Our target is the reverse transcriptase/retrotransposon-derived protein RNase H-like domain-containing protein from Austropuccinia psidii MF-1.

Target sequence: MTEERVKAYEELEDSLTNAPFLLIPDSKVPFKLYIDACGEGLGAELHQTQIINDKSVEGPICFISRQIKPTEARYGESQVEFLCLVWSLEKLHYYLDGTVFDLITN

Starting minibinder: EEEEEEELSELELVSEMIIYYGDETYPAKLYRRKDGEYFIEIPDDVPEEVTIDIAKSLGVNNILKDPKTGRRVLYDYFKEEEVEEIEEQ

Folding the sequences together gives this model.
Amino acid sequence: MTEERVKAYEELEDSLTNAPFLLIPDSKVPFKLYIDACGEGLGAELHQTQIINDKSVEGPICFISRQIKPTEARYGESQVEFLCLVWSLEKLHYYLDGTVFDLITN
Amino acid sequence: EEEEEEELSELELVSEMIIYYGDETYPAKLYRRKDGEYFIEIPDDVPEEVTIDIAKSLGVNNILKDPKTGRRVLYDYFKEEEVEEIEEQ
């Protein structure tokens, strides 16, 4: 087995073992919204802290991201976080509409 | 006609959230005005220094007190049509 094939196998194995585990959303638990943006892109993670086997476990529900559009370039680096908040609420409205959620920034 | 004043007073509640800052939490409401501006209302008993820091973490450059409601408001501007088209992607 060549070194190249061994390396490819190890990279695949690492990807499979390090993949994030997504929680199934529980509508009775408040959501946590993490936002982070830069001049190149917007990102958000929706989390919950659930009680699993009598332990408090925080984990992701979903991840969303997109690139900054040319029409958005007029926003300064500081203003892009607010764009990210507004955008994430539109994308995640199924989960967040009608709820009070936790907002976590940097 | 009082169209300008009516538009400034018309806010749609978009979302309610709990903002984390330091070891504290602060309730906040996000509103949208018809002209595409967004406003975040925070409690008016939050210290000014904390309000400034929250505004910075959210990327909001303006802080004022709404003279009609007395609420403290963090705001920034989005063009209504560009924001709507961008959000659909």

Every structure here, and every gain, loss or tie, is computed rather than measured.

## Trial 1: Ser57

We begin in the binder's second helix, with glycine in place of Ser57, which only grazes the target's Glu81 and Thr105. In this binder, the edit leaves predicted binding about the same. The glycine backbone hydrogen-bonds to Thr105, and the serine side chain seems dispensable. The starting sequence remains our working design.

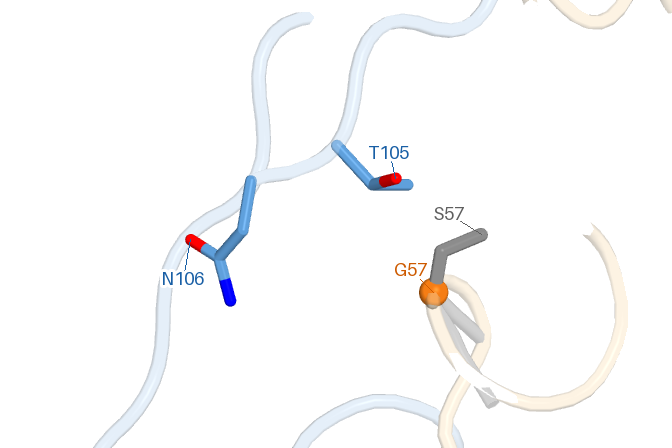
Glycine (orange) in place of Ser57 (gray), with the target's Thr105 and Asn106 in blue. Here and below, any dashes link polar atoms that lie close in one sampled model; the text follows the consensus of the predictions, so the two can differ.

## Trial 2: Phe78 and Glu87

Two loop edits come together: leucine in place of Phe78, and tyrosine in place of Glu87. The phenylalanine rests against the target's Tyr75, Phe82, Leu83 and Val86, while the glutamate has no regular partner. Should both edits be made, recognition of the target is expected to improve.

Leucine covers the same patch, tyrosine reaches the target's Glu90, and the backbone of binder Tyr77 hydrogen-bonds to target Gln79. Either edit could be responsible, and we carry both forward.

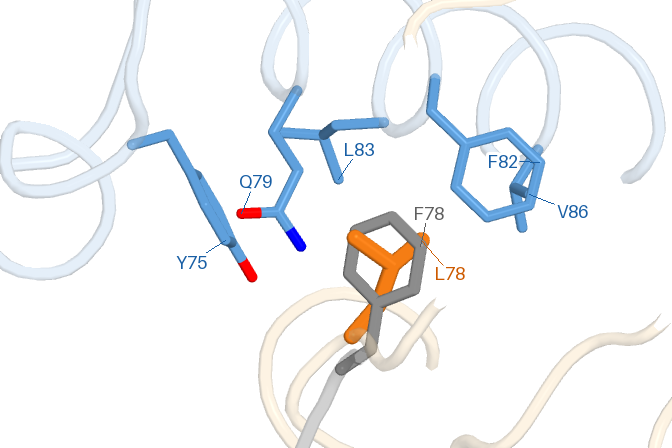
Leucine in place of Phe78, with the target's Tyr75, Gln79, Phe82, Leu83 and Val86.

## Trial 3: Leu30

Next is glutamate in place of Leu30, a second-strand residue touching the target's Phe82. The binder bearing it is predicted to fall far short of the working design. The pose moves, glutamate meets the target's Leu89, and binder Tyr38 and Asp76 lose their links to target Phe82 and Gln79, respectively the packing and the hydrogen bond. Pulling a charge out of water against this greasy surface is probably costly. Leucine stays.

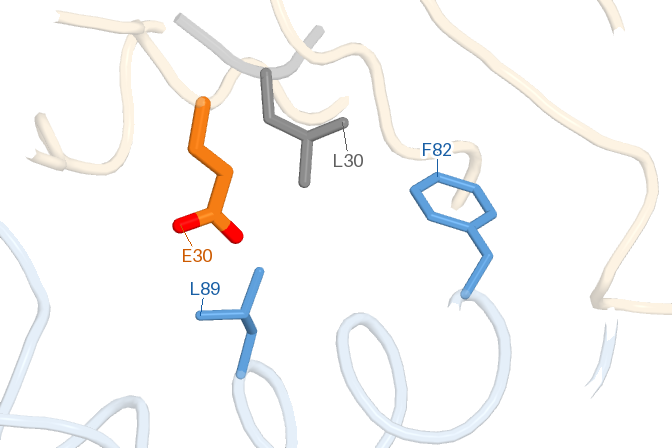
Glutamate in place of Leu30, with the target's Phe82 and Leu89.

## Trial 4: Asp76

Now consider arginine in place of Asp76, a loop residue that hydrogen-bonds to the target's Gln79 and leans on its Phe82. The prediction flags this as probably indistinguishable from the working design. Arginine keeps Phe82 but loses Gln79, and the binder shifts, its first strand gaining contacts with the target's Leu96, Asp97 and Gly98. Gains may offset losses, and we keep aspartate.

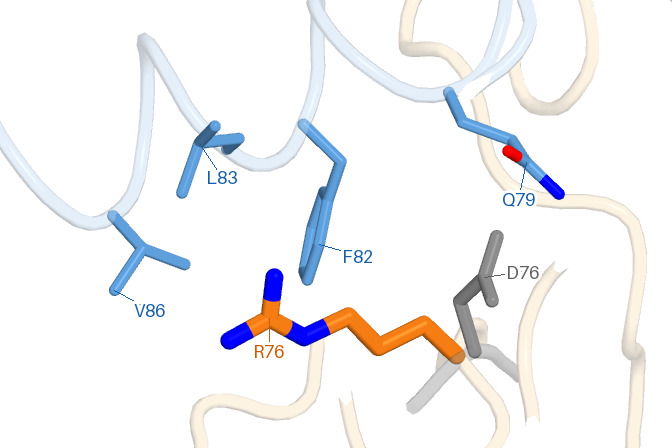
Arginine in place of Asp76, with the target's Gln79, Phe82, Leu83 and Val86.

## Trial 5: Met17 and Leu78

Here we have leucine in place of Met17, and asparagine in place of Leu78. The first-strand methionine touches the target's Phe101 and Leu103, and Leu78 covers the helical patch around target Phe82. In this binder, the pair reduces predicted binding.

In an altered pose, Leu17 misses Leu103, and Asn78 trades the patch for a hydrogen bond to target Gln79. Lost hydrophobic contact is the likely cost, though we cannot divide the blame. Neither edit is kept.

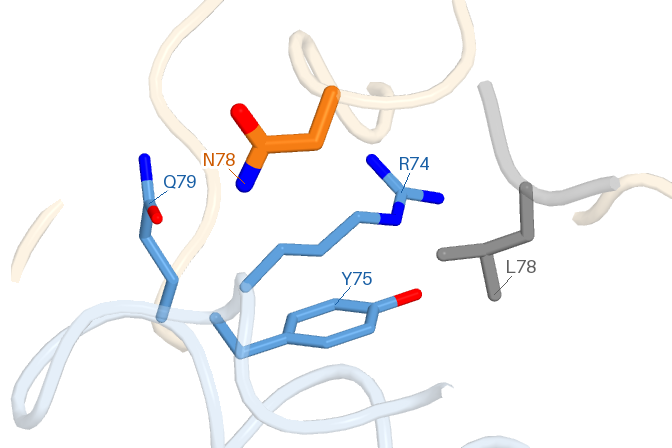
Asparagine in place of Leu78, the old binder overlaid on the new pose, with the target's Arg74, Tyr75 and Gln79.

## Trial 6: Asp76 and Leu78

This trial puts glutamate in place of Asp76 and phenylalanine in place of Leu78, the residues facing the target's Gln79 and its neighbouring hydrophobic patch. Should both be made, recognition is expected to continue much as before. Glutamate preserves the Gln79 hydrogen bond, phenylalanine misses target Val86, and binder Glu82 gains a salt bridge to target Arg74. These changes may cancel, and the working design stands.

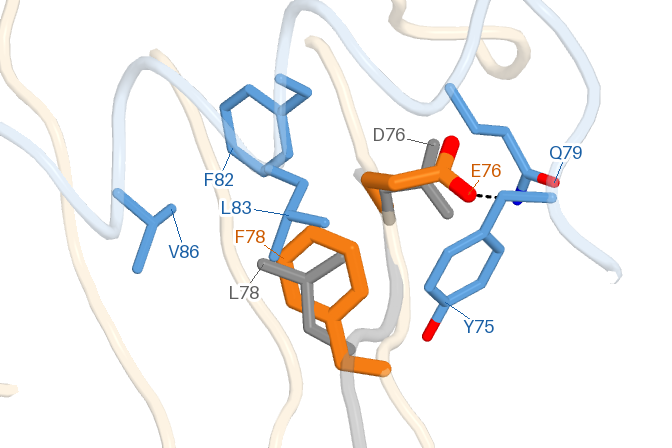
Glutamate in place of Asp76 and phenylalanine in place of Leu78, with the target's Tyr75, Gln79, Phe82, Leu83 and Val86.

## Trial 7: Glu82

Take glutamine in place of the binder's Glu82, a loop residue lying against the target's Tyr75 and negatively charged Glu72. The binder bearing it outperforms the working design in the prediction. Glutamine finds no lasting partner, so the benefit plausibly comes from removing repulsion between like charges. We adopt it.

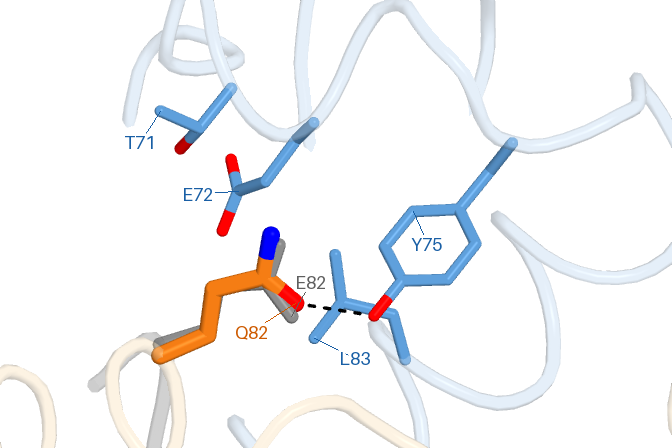
Glutamine in place of Glu82, with the target's Thr71, Glu72, Tyr75 and Leu83.

## Trial 8: Tyr20

On the first strand, we try phenylalanine in place of Tyr20, which lies against the target's Asp102 and Ile104 and hydrogen-bonds to that aspartate. The prediction flags this as probably looser than the working design. The ring contacts and a backbone bond to target Leu103 survive, but the Asp102 hydrogen bond goes. That points to the missing hydroxyl, so tyrosine stays.

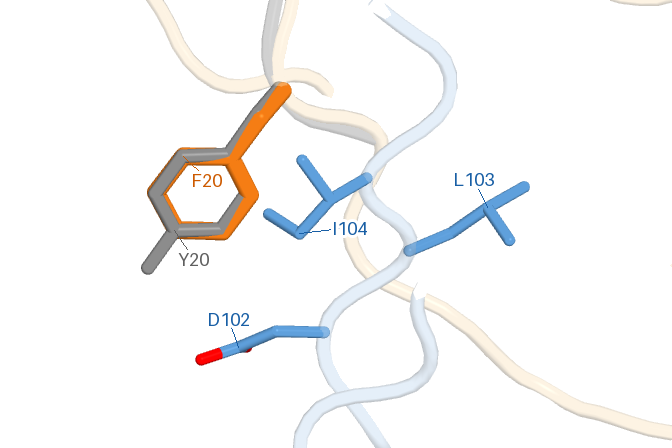
Phenylalanine in place of Tyr20, with the target's Asp102, Leu103 and Ile104.

## Trial 9: Val14

On the same strand comes alanine in place of Val14, which just brushes the target's Leu89. In this binder, the edit does not appreciably alter modelled binding. Alanine pairs its backbone with target Gly98, and binder Arg32 gains a salt bridge to target Asp97. The valine side chain apparently matters little, but the edit is not carried forward.

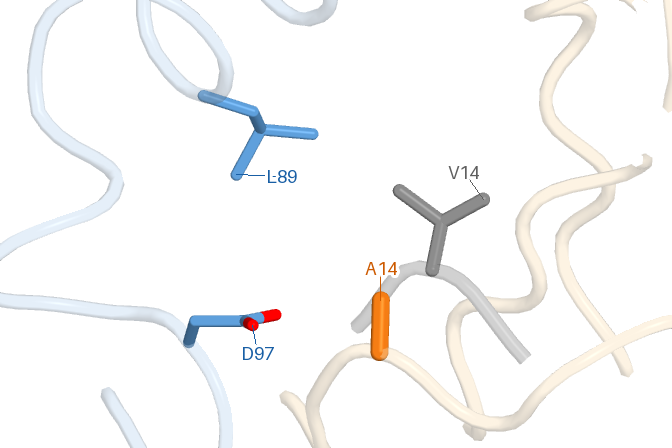
Alanine in place of Val14, with the target's Leu89 and Asp97.

## Trial 10: Leu78

Now phenylalanine in place of Leu78 comes alone, where leucine touches the target's Tyr75, Phe82, Leu83 and Val86. Should this edit be made, recognition is predicted to deteriorate sharply. Phenylalanine keeps all but Tyr75, which hardly explains so large a drop. Since it is tolerated alongside binder Glu76 and Glu82 in trial 6, its fit may depend on the surrounding loop. We keep leucine.

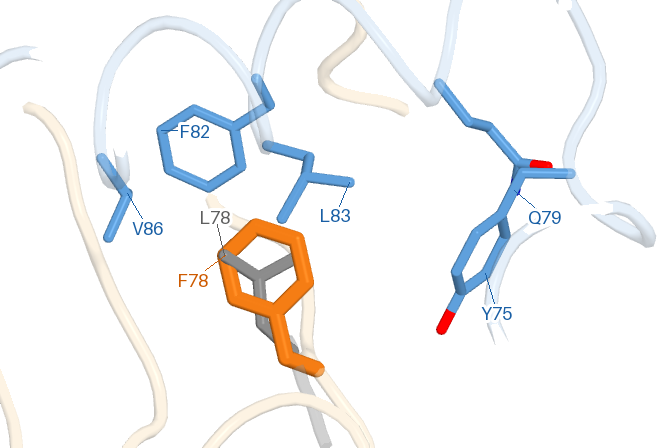
Phenylalanine in place of Leu78, with the target's Tyr75, Gln79, Phe82, Leu83 and Val86.

## Trial 11: Glu16

Next is isoleucine in place of Glu16, a first-strand residue that sits against the target's Val100 and pairs backbones with its Phe101. The binder bearing it is computed to outperform the working design.

Isoleucine keeps those contacts and adds a backbone bond to target Thr99, while binder Met17 and Ile18 gain packing against target Leu85 and Phe101, respectively. A branched, hydrophobic side chain favors strand geometry and probably suits Val100 better than a charge does. It joins the working design.

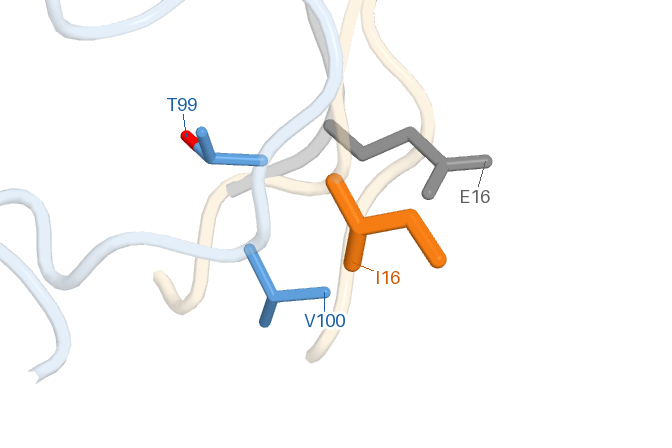
Isoleucine in place of Glu16, with the target's Thr99 and Val100.

## Trial 12: Arg32

On the second strand, we put alanine in place of Arg32, the salt-bridge partner of the target's Asp97. The prediction flags this as probably level with the working design. Alanine makes no persistent contact, so the bridge seems worth little, perhaps because water competes for the charges. Arginine remains.

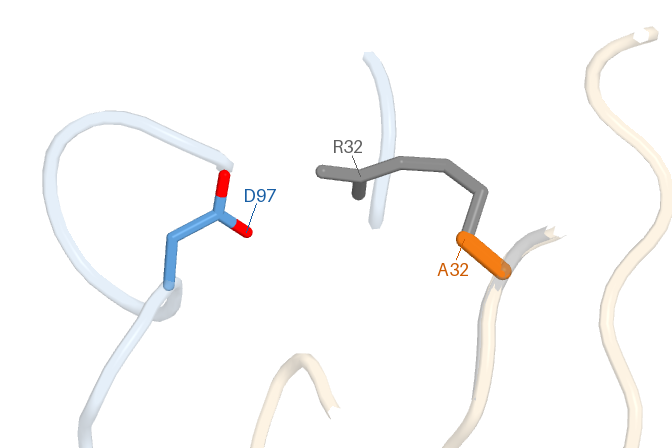
Alanine in place of Arg32, with the target's Asp97.

## Trial 13: Asp23 and Lys79

In the loops, we try glycine in place of Asp23 and serine in place of Lys79. The aspartate has no settled target contact, while the lysine forms a salt bridge with the target's Glu90. In this binder, the pair greatly reduces predicted binding.

Serine loses the bridge and only skims target Tyr75, although binder Asp76 regains its hydrogen bond to target Gln79. Glycine has no partner either, but could loosen its loop. We cannot separate the effects, and both edits are dropped.

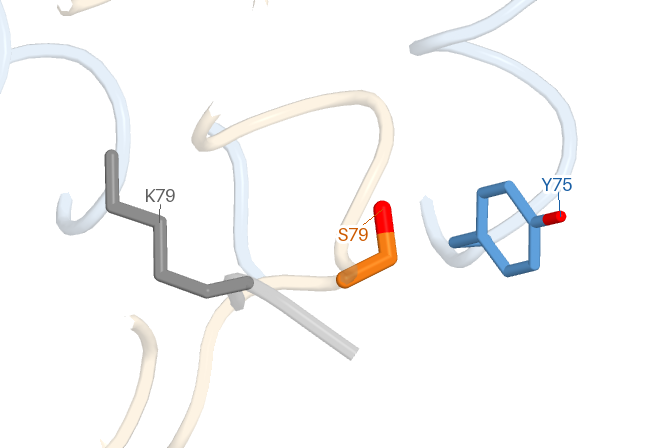
Serine in place of Lys79, the old binder overlaid on the new pose, with the target's Tyr75.

## Trial 14: Leu58

In the second helix comes alanine in place of Leu58, which shares a backbone hydrogen bond with the target's Phe82. Should it be made, recognition is expected to deteriorate. That bond persists, but binder Tyr20 loses its backbone pairing with target Leu103. Leucine's bulk may help position the first strand, and we retain it.

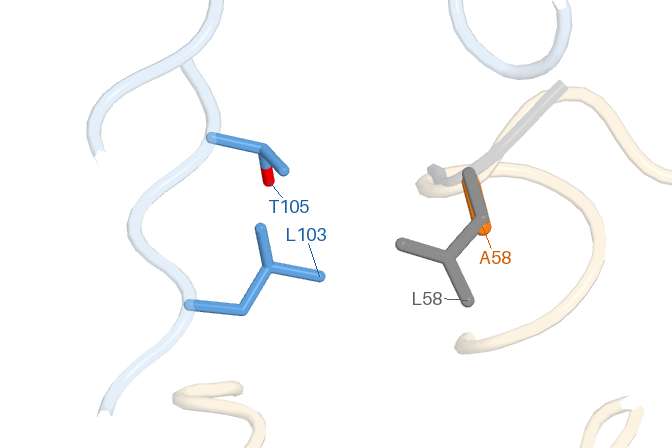
Alanine in place of Leu58, with the target's Leu103 and Thr105.

## Trial 15: Ile18

Consider valine in place of Ile18, a first-strand residue touching the target's Val100, Phe101 and Asp102. The binder bearing it is predicted to perform like the working design. Valine's packing shrinks to Phe101, but the backbone bonds to target Phe101 and Leu103 hold, suggesting that pairing matters more here than reach. Isoleucine stays.

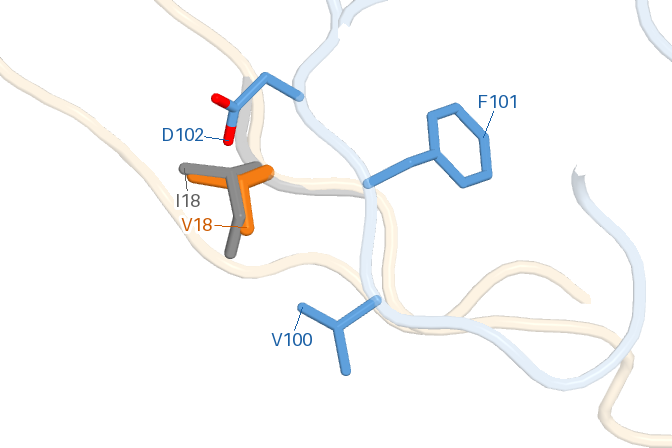
Valine in place of Ile18, with the target's Val100, Phe101 and Asp102.

## Trial 16: Asp76

Here is leucine in place of Asp76, which now rests against the target's Gln79 and Phe82. The prediction flags this as probably looser than the working design. Leucine touches only Phe82, and binder Lys79 loses its bridge to target Glu90. Arginine also gives up Gln79, without penalty, so the lost bridge or lost polarity is the likelier cause. We keep aspartate.

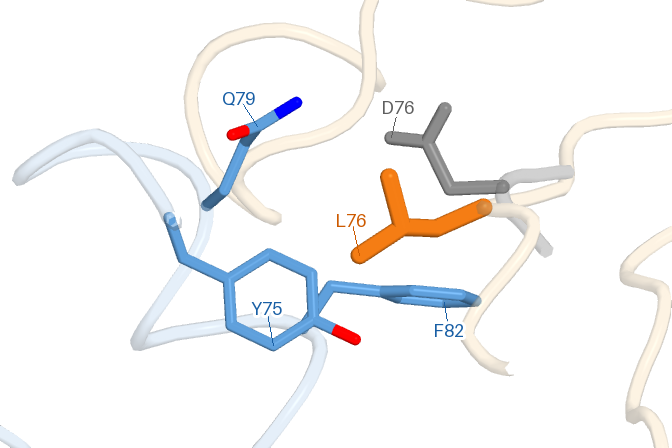
Leucine in place of Asp76, with the target's Tyr75, Gln79 and Phe82.

## What this target wants

The best design carries isoleucine in place of Glu16, leucine in place of Phe78, glutamine in place of Glu82 and tyrosine in place of Glu87. It is predicted to do far better than the start, with a confidently modelled interface.

Final sequence: EEEEEEELSELELVSIMIIYYGDETYPAKLYRRKDGEYFIEIPDDVPEEVTIDIAKSLGVNNILKDPKTGRRVLYDYLKEEQVEEIYEQ

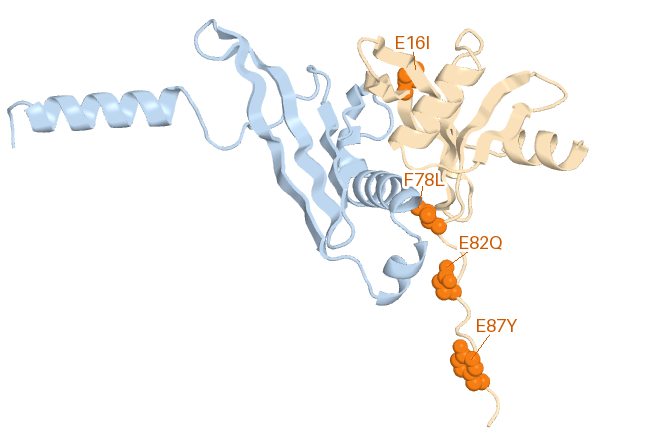
The final complex, target pale blue and binder pale orange, with side chains that differ from the start as orange spheres.

The predictions favor a binder whose first strand pairs with the target's backbone from Gly98 to Leu103. Along that binder strand, they prefer hydrophobic isoleucine at 16, accept isoleucine or valine at 18, and want tyrosine's hydroxyl at 20. Met17 reaches the target's Leu85, Phe101 and Leu103, though it is never edited alone.

Against the target's hydrophobic helical face, they favor leucine at binder positions 30 and 78, with Tyr38 and Val60 adding contact and Leu58 apparently lending support. Nearby, they prefer a polar side chain at 76 and neutral glutamine at 82. Binder Lys79 is probably worth keeping opposite target Glu90, whereas the bridge from binder Arg32 looks optional, and Tyr87's own contribution is unknown.

They argue against a negative charge at binder positions 30 or 82, against shrinking Leu58, against leucine at 76, and against phenylalanine at 78 in the final loop.